A binder for this site on the DUF1572 family protein from a Gemmatimonadaceae bacterium faces a mixed surface. Loops and helices place acidic, basic and nonpolar side chains close together, and any polar group that loses its water on binding needs a new partner. All structures and outcomes here are computed, and none is measured in an experiment.

Target sequence: MHVPDHSLILRDALRVVLLRDLRALDSQIAAYPDDESIWKTAPGISNSGGTLVLHLAGNLRHFFGTVLGGSAYARNREAEFSMRGLSRAELQQEVQATLVEIEAALERIEDAQLAAAYPLPIGDRRVRTAEFLVHLAVHLAYHLGQLDYHRRILTPHAGVVDTMSIRELPAHKDP

Starting binder: MLFKDLSEEEQQELLKKLWRASRANKNAKNNEILSEFTEQLFSGDVDVEDVLEEIERLESSSSK

The predicted pose of the binder on its target:
Amino acid sequence: MHVPDHSLILRDALRVVLLRDLRALDSQIAAYPDDESIWKTAPGISNSGGTLVLHLAGNLRHFFGTVLGGSAYARNREAEFSMRGLSRAELQQEVQATLVEIEAALERIEDAQLAAAYPLPIGDRRVRTAEFLVHLAVHLAYHLGQLDYHRRILTPHAGVVDTMSIRELPAHKDP
Amino acid sequence: MLFKDLSEEEQQELLKKLWRASRANKNAKNNEILSEFTEQLFSGDVDVEDVLEEIERLESSSSK
């Protein structure tokens, strides 16, 4: 019996979008003018760029890397919102670790796992793994947008950073 | 001494030390210990000096 390879299509789409947006996150970090400015806050902007980077890395490394991929990462969510003063290079190291761990997790996930419930309850709910992984991709894009505005509003703009570039989607090749 | 008794700068240095120790460590159990200490620092359930001693112990055992 044939089955459309929806799991492969979903996995490929998640990999493309997550890696694109993590690369954009790396570029955004590099576009800050110094290691201090990424930590600025202001009225109405309670989460600095550095906080958003730590939160995105902790979120993805936990839910993709540890839970699905078996990595050694142990998340502390409160620290993501409490720490300040890491260098841009250290923040970029977090992004690179996230990239590696997402790619490894996506290689390990079996098709049946995508259709099944995510291994941990999310709050007091059981959610399908495929749906939760799409949520995580949207969550990355959401905070990437917040970080782009944090940089553009609170620091001198040192350059243009493309985010969510359509050109980074692979061209479709018919069989 | 409790985490809340540290100056803001001392608090940040301790959090960064914990973060850097976790980055250097590839053992999942050790990373869980470091994460638990971070939680206990925030809740006031551990002495700062005990955490510092454990960081040093973990860094010494992994640096070899």
């Amino acid at each position: 019996m044939h089955v459309p390879d929806h799991s492969l299509i979903l996995r490929d789409a998640l990999r493309v979008v997550l890696l694109r947006d993590l690369r954009a996150l790396d570029s955004q970090i590099a576009a800050y003018p110094d290691d201090e400015s990424i930590w600025k806050t202001a009225p109405g902007i309670s989460n600095s760029g550095g906080t958003l980077v730590l939160h995105l890395a902790g979120n993805l490394r936990h839910f993709f890397g540890t839970v699905l991929g078996g990595s050694a990462y142990a998340r502390n969510r409160e620290a993501e919102f409490s720490m300040r003063g890491l260098s841009r290079a250290e923040l970029q190291q977090e992004v690179q670790a996230t990239l590696v761990e997402i790619e490894a997790a996506l290689e390990r996930i079996e098709d049946a796992q995508l259709a099944a419930a995510y291994p941990l309850p999310i709050g007091d709910r059981r959610v399908r793994t495929a749906e939760f992984l799409v949520h995580l991709a949207v969550h990355l894009a959401y905070h990437l947008g917040q970080l782009d505005y944090h940089r553009r509003i609170l620091t001198p703009h040192a350059g243009v950073v493309d985010t969510m570039s359509i050109r980074e989607l692979p061209a479709h090749k018919d069989p | 001494m409790l985490f809340k008794d540290l100056s803001e700068e001392e608090q940040q240095e301790l959090l960064k030390k914990l973060w850097r120790a976790s980055r250097a460590n590839k053992n999942a159990k050790n990373n869980e210990i470091l994460s638990e200490f971070t939680e206990q620092l925030f809740s006031g359930d551990v002495d700062v000096e005990d955490v510092l001693e454990e960081i040093e112990r973990l860094e010494s055992s992994s640096s070899k």

The 64-residue binder makes contact through two helices. Helix 1 lies along target S82 to L86 and reaches E90 and E94, while helix 2 runs from target A72 to S82. Each mutant is built from and compared with the reference, the best design so far.

The first mutant is K16->R, at a helix 1 lysine that rests against target L86. Predicted affinity is essentially unchanged, so the reference stands. The arginine adds contact with target G85 and a hydrogen bond to the R84 backbone, but losses elsewhere, including the bond from binder W19 to target E94, may offset this.

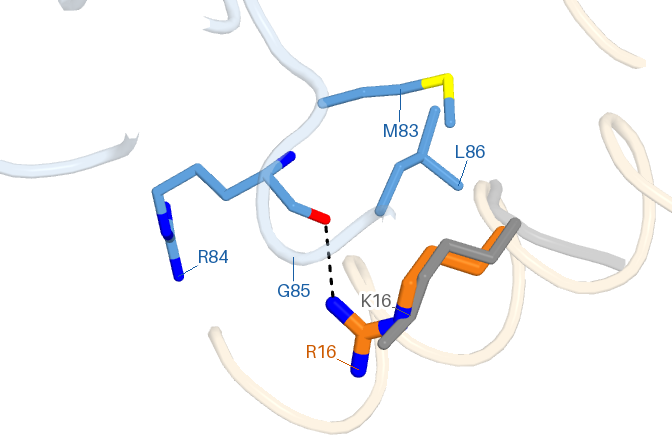
K16->R beside target M83, R84, G85 and L86, with the old side chain gray, the new one orange and target residues blue. Dashes in these pictures mark polar contacts in a single prediction; the text counts only contacts that most of the models share.

S35->D replaces a helix 2 serine that hydrogen-bonds to the target R75 backbone and, through its own backbone, to target N76. The modelled interface deteriorates. Aspartate only lies against target A74, and binder N31 loses its bond to target A72. A carboxylate cannot donate a hydrogen bond as serine can, which may explain the poorer fit.

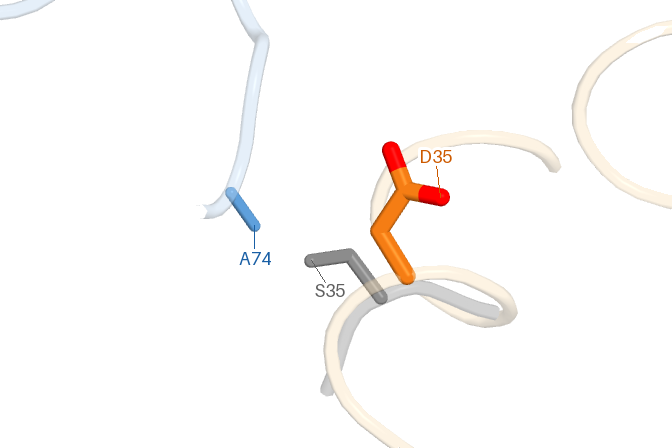
S35->D near target A74, with the old binder laid onto the new pose.

W19->F alters a ring that contacts target M83, L86, E90 and E94 and hydrogen-bonds to E94. Predicted affinity is higher, and this mutant becomes the reference. Phenylalanine keeps the contacts with M83, L86 and E94, while binder K16 now reaches target M83. The smaller ring probably sits well enough on this partly nonpolar patch to make the hydrogen bond dispensable.

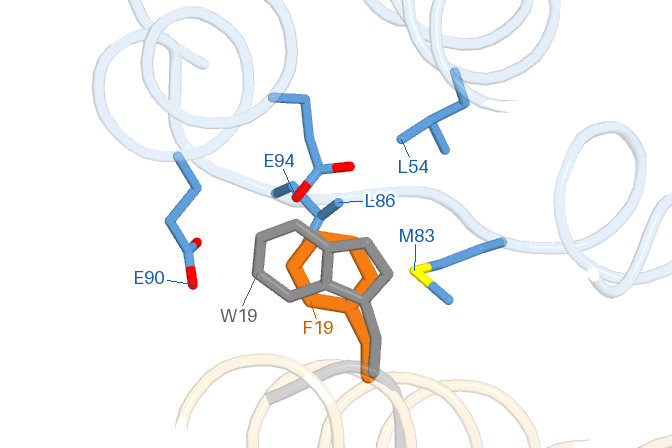
W19->F among target L54, M83, L86, E90 and E94.

K16->M/T38->D changes the lysine against target M83 and L86 and a threonine against target N76. The pair underperforms badly in silico. Methionine keeps only L86, while aspartate contacts target N76 and E78 and hydrogen-bonds to the backbone of R77, E78 and A79. Placing an acid beside E78 might cost more than those bonds return, but neither replacement is tested alone.

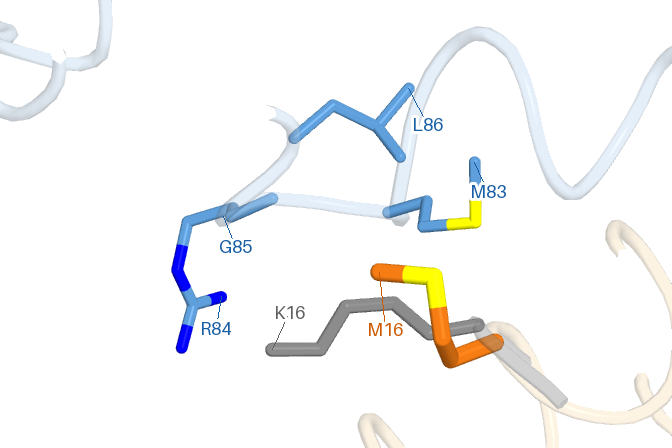
K16->M beside target M83, R84, G85 and L86.

K16->R/N31->I replaces the same lysine along with the asparagine bonded to the target A72 backbone. The modelled interface improves, and both replacements join F19 in the reference. Arginine again bonds to the target R84 backbone and contacts G85 and L86, whereas isoleucine only grazes target A72 and A74. Because arginine made no difference alongside binder W19, the gain could come from isoleucine, from arginine alongside F19, or from the combination.

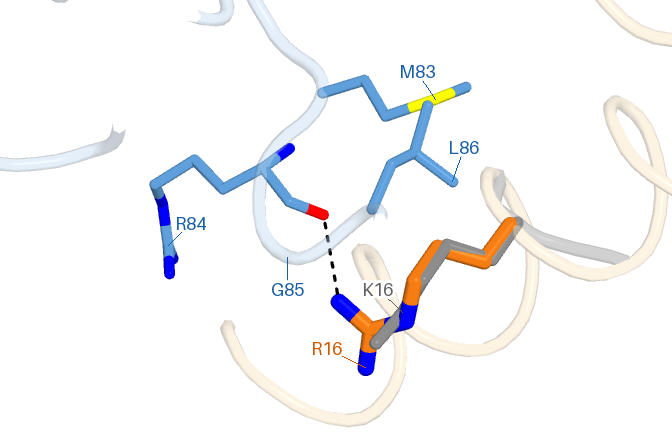
K16->R with target M83, R84, G85 and L86.

F42->Y adds a hydroxyl to the helix 2 ring that lies across target E78, A79 and S82. It is expected to hurt binding. Tyrosine retains only E78, suggesting that the hydroxyl cannot be accommodated without moving the ring off the other residues.

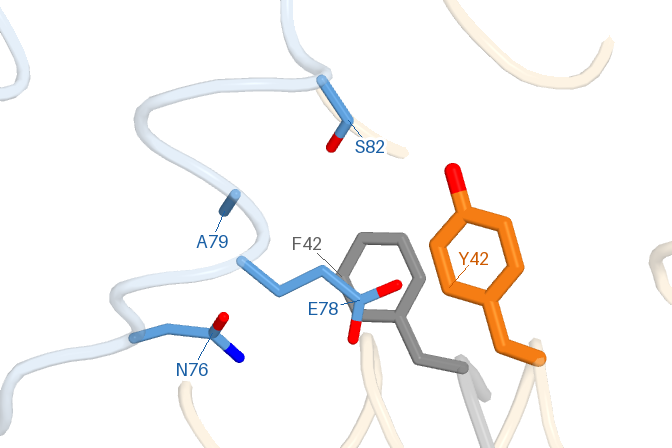
F42->Y near target N76, E78, A79 and S82.

F42->V swaps that same ring for a short, branched side chain. Predicted affinity is much lower. Valine scarcely reaches target E78, and a new hydrogen bond from binder T38 to target N76 does not compensate. This position apparently needs reach as well as nonpolar character.

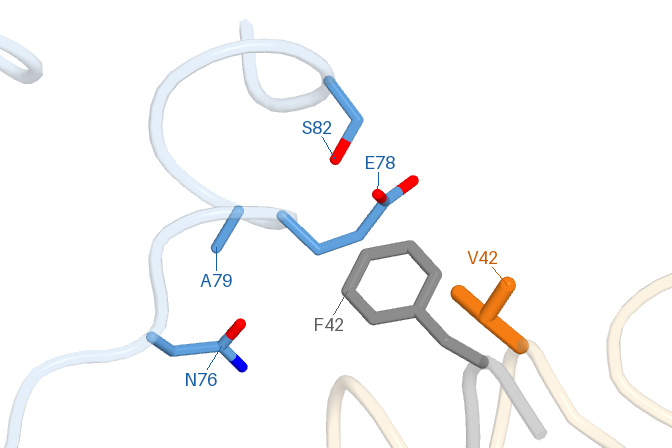
F42->V near target N76, E78, A79 and S82.

L15->I/R16->N changes a leucine lying on target S82 and M83 and the arginine that engages target R84, G85 and L86. The modelled interface deteriorates sharply. The binder cannot be placed reliably, so there are no new contacts to interpret. Asparagine may be too short to do the arginine's job, though either replacement could be responsible.

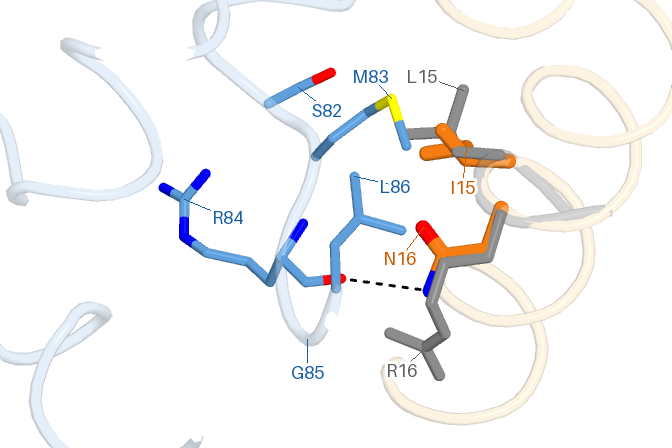
L15->I/R16->N along target S82 to L86.

S35->I returns to the serine, which in the current reference only skims target A74, R75 and N76. This mutant underperforms in silico. Isoleucine settles against A74, but binder T38 loses contact with target N76. Together with the aspartate result, this suggests that a small side chain fits best beside this loop.

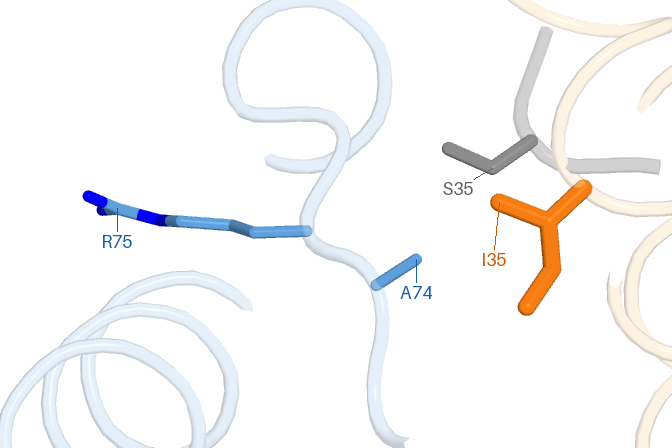
S35->I beside target A74 and R75.

Q12->E replaces a glutamine that contacts target M83 and R84 and hydrogen-bonds to the backbone of S82 and R84. Predicted affinity is lower. Glutamate still touches R84, but the backbone bonds disappear, as does the salt bridge from binder E8 to target R84. The two side chains are almost the same shape, so the amide's ability to donate hydrogen bonds likely matters more than an opposite charge near R84.

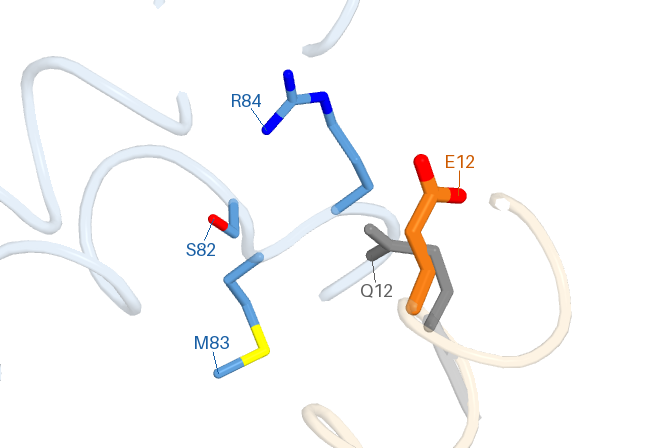
Q12->E beside target S82, M83 and R84.

R23->N replaces an arginine that forms a salt bridge with target E94 while sitting near the positive target R61. The modelled interface holds steady, and the reference keeps arginine. Asparagine hydrogen-bonds to E94, so the lost charge attraction may be balanced by this bond and by relief from repulsion.

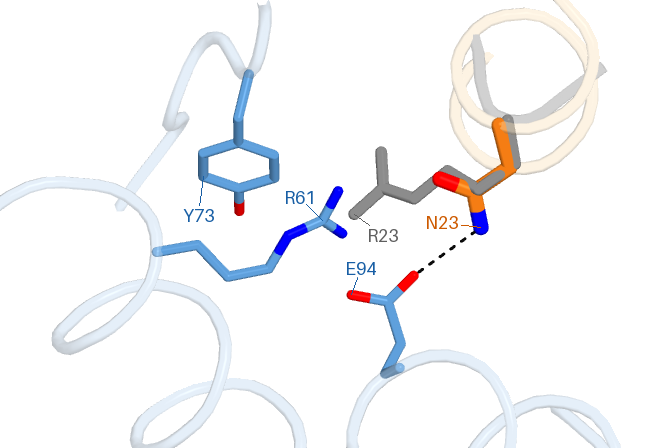
R23->N among target R61, Y73 and E94.

Q12->Y/R23->Y puts rings in place of the glutamine bonded to the target S82 and R84 backbone and the arginine paired with target E94. This is expected to hurt binding severely. No dependable bound arrangement emerges. Losing the glutamine's bonds is a plausible cause, but the effect of tyrosine at 23 cannot be separated.

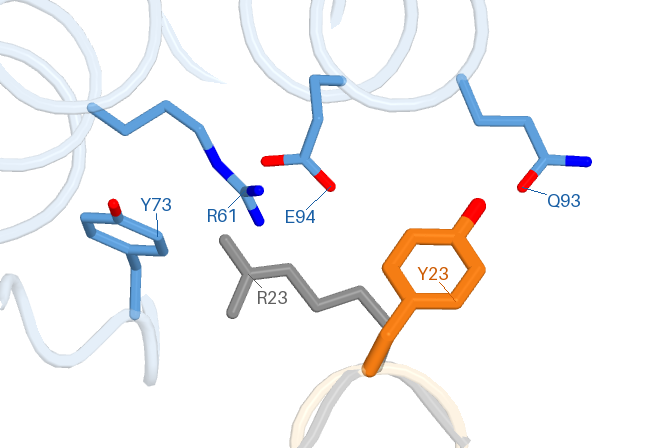
R23->Y near target R61, Y73, Q93 and E94, with the mutant laid onto the earlier design's pose.

L15->I/I31->V reshapes the leucine on target S82 and M83 and trims the isoleucine that grazes target A72 and A74. In silico, the mutant underperforms. Binder I15 keeps M83 but loses S82, perhaps because it branches closer to the backbone, and binder V31 makes no lasting contact. Either loss could matter. The setback is milder than with L15->I/R16->N, hinting that asparagine contributes there.

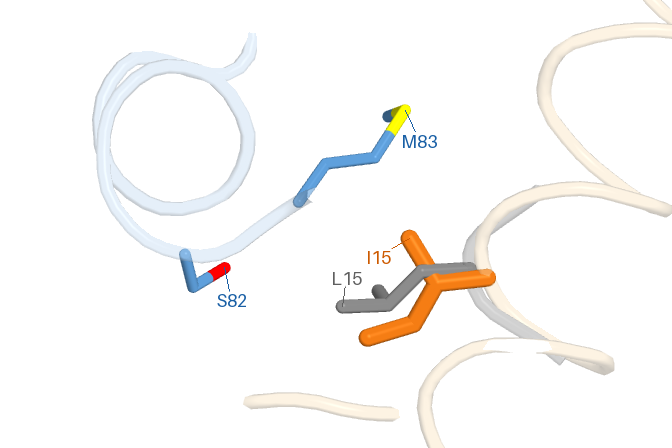
L15->I beside target S82 and M83.

E39->V/F42->L changes a glutamate at the fringe of target N76 and the ring on target E78, A79 and S82. The modelled interface deteriorates. Valine remains marginal, while leucine keeps E78 and A79 but misses S82. This fits the need for reach at 42, although the replacement at 39 may contribute.

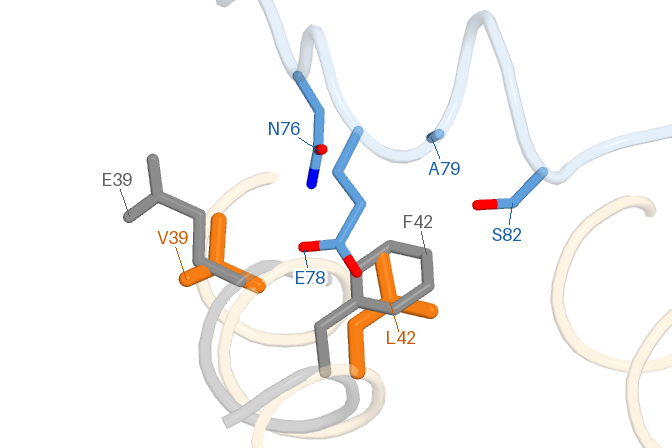
E39->V/F42->L near target N76, E78, A79 and S82.

R20->I/E32->D replaces the arginine salt-bridged to target E90 and a glutamate that brushes target A74. Predicted affinity is far lower. Isoleucine finds no stable partner, and aspartate stays peripheral. Binder R16 now pairs with E90 and leaves target R84, G85 and L86. Although the replacements are not separated, one reading is that binder R20 satisfies E90 and so frees R16 for the loop.

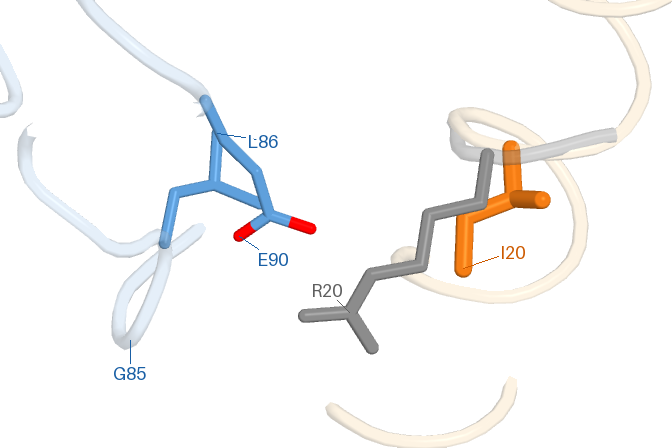
R20->I near target G85, L86 and E90.

Q12->M/R16->E changes the glutamine and arginine that both hydrogen-bond to the target R84 backbone. The mutant underperforms by a wide margin in silico, with no trustworthy placement on the target. Neither new side chain can donate a hydrogen bond, and glutamate might also be repelled by target E90, but there are no contacts to confirm either idea.

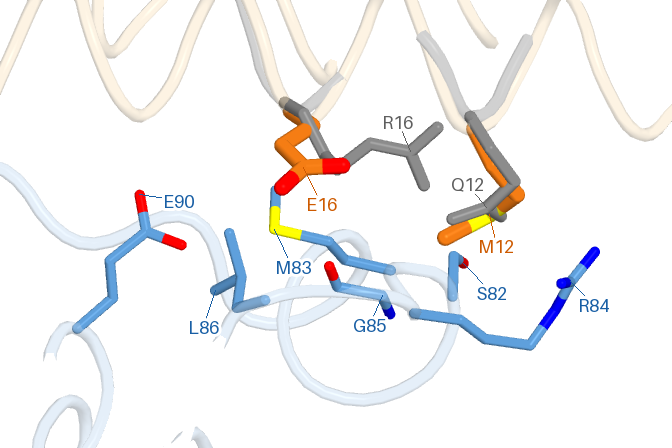
Q12->M/R16->E near target S82 to L86 and E90, with the mutant laid onto the earlier design's pose.

T38->V exchanges a hydroxyl for a methyl on the threonine resting against target N76. Predicted affinity is about the same, and the reference is retained. Valine makes the same contact, suggesting that shape matters more here than the hydroxyl.

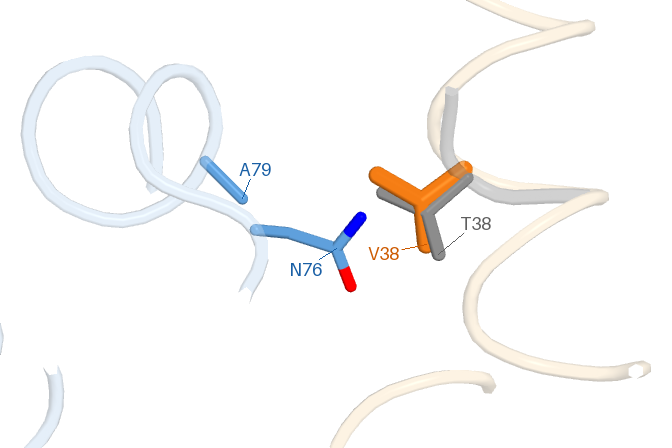
T38->V beside target N76 and A79.

The best design overall carries K16->R/W19->F/N31->I. It outperforms the starting binder in silico, and its interface is modelled with confidence.

Final sequence: MLFKDLSEEEQQELLRKLFRASRANKNAKNIEILSEFTEQLFSGDVDVEDVLEEIERLESSSSK

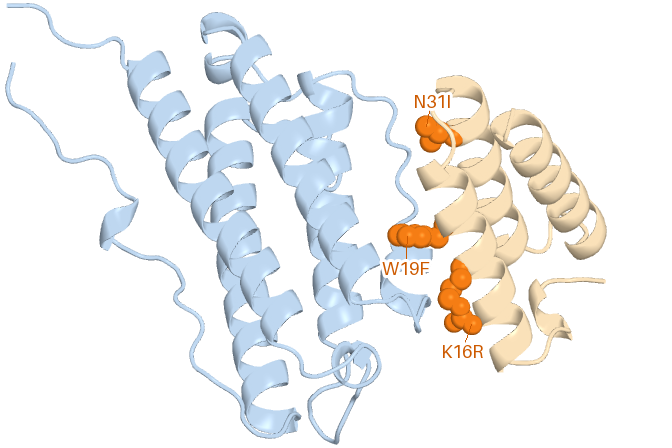
The final complex, with the target pale blue, the binder pale orange and the side chains that differ from the start as orange spheres.

The predictions favor a binder whose first helix offers hydrogen-bond donors to the target backbone around S82 and R84, with glutamine at 12 and arginine at 16, where lysine does about as well in the starting design. Beside them they favor leucine at 15 over target S82 and M83, and phenylalanine rather than tryptophan at 19 over target L54, M83 and L86. Arginine at 20 pairs with target E90, while either arginine or asparagine at 23 serves target E94. On the second helix, they favor phenylalanine at 42 spanning target E78, A79 and S82, serine at 35, and threonine or valine at 38. Isoleucine at 31 is carried along with no separately established benefit.

They argue against glutamate at 12, aspartate or isoleucine at 35, and tyrosine or valine at 42. With less certainty, since the evidence comes from paired replacements, they also discourage removing the positive charge at 16 or 20, isoleucine at 15, leucine at 42 and an acid at 38.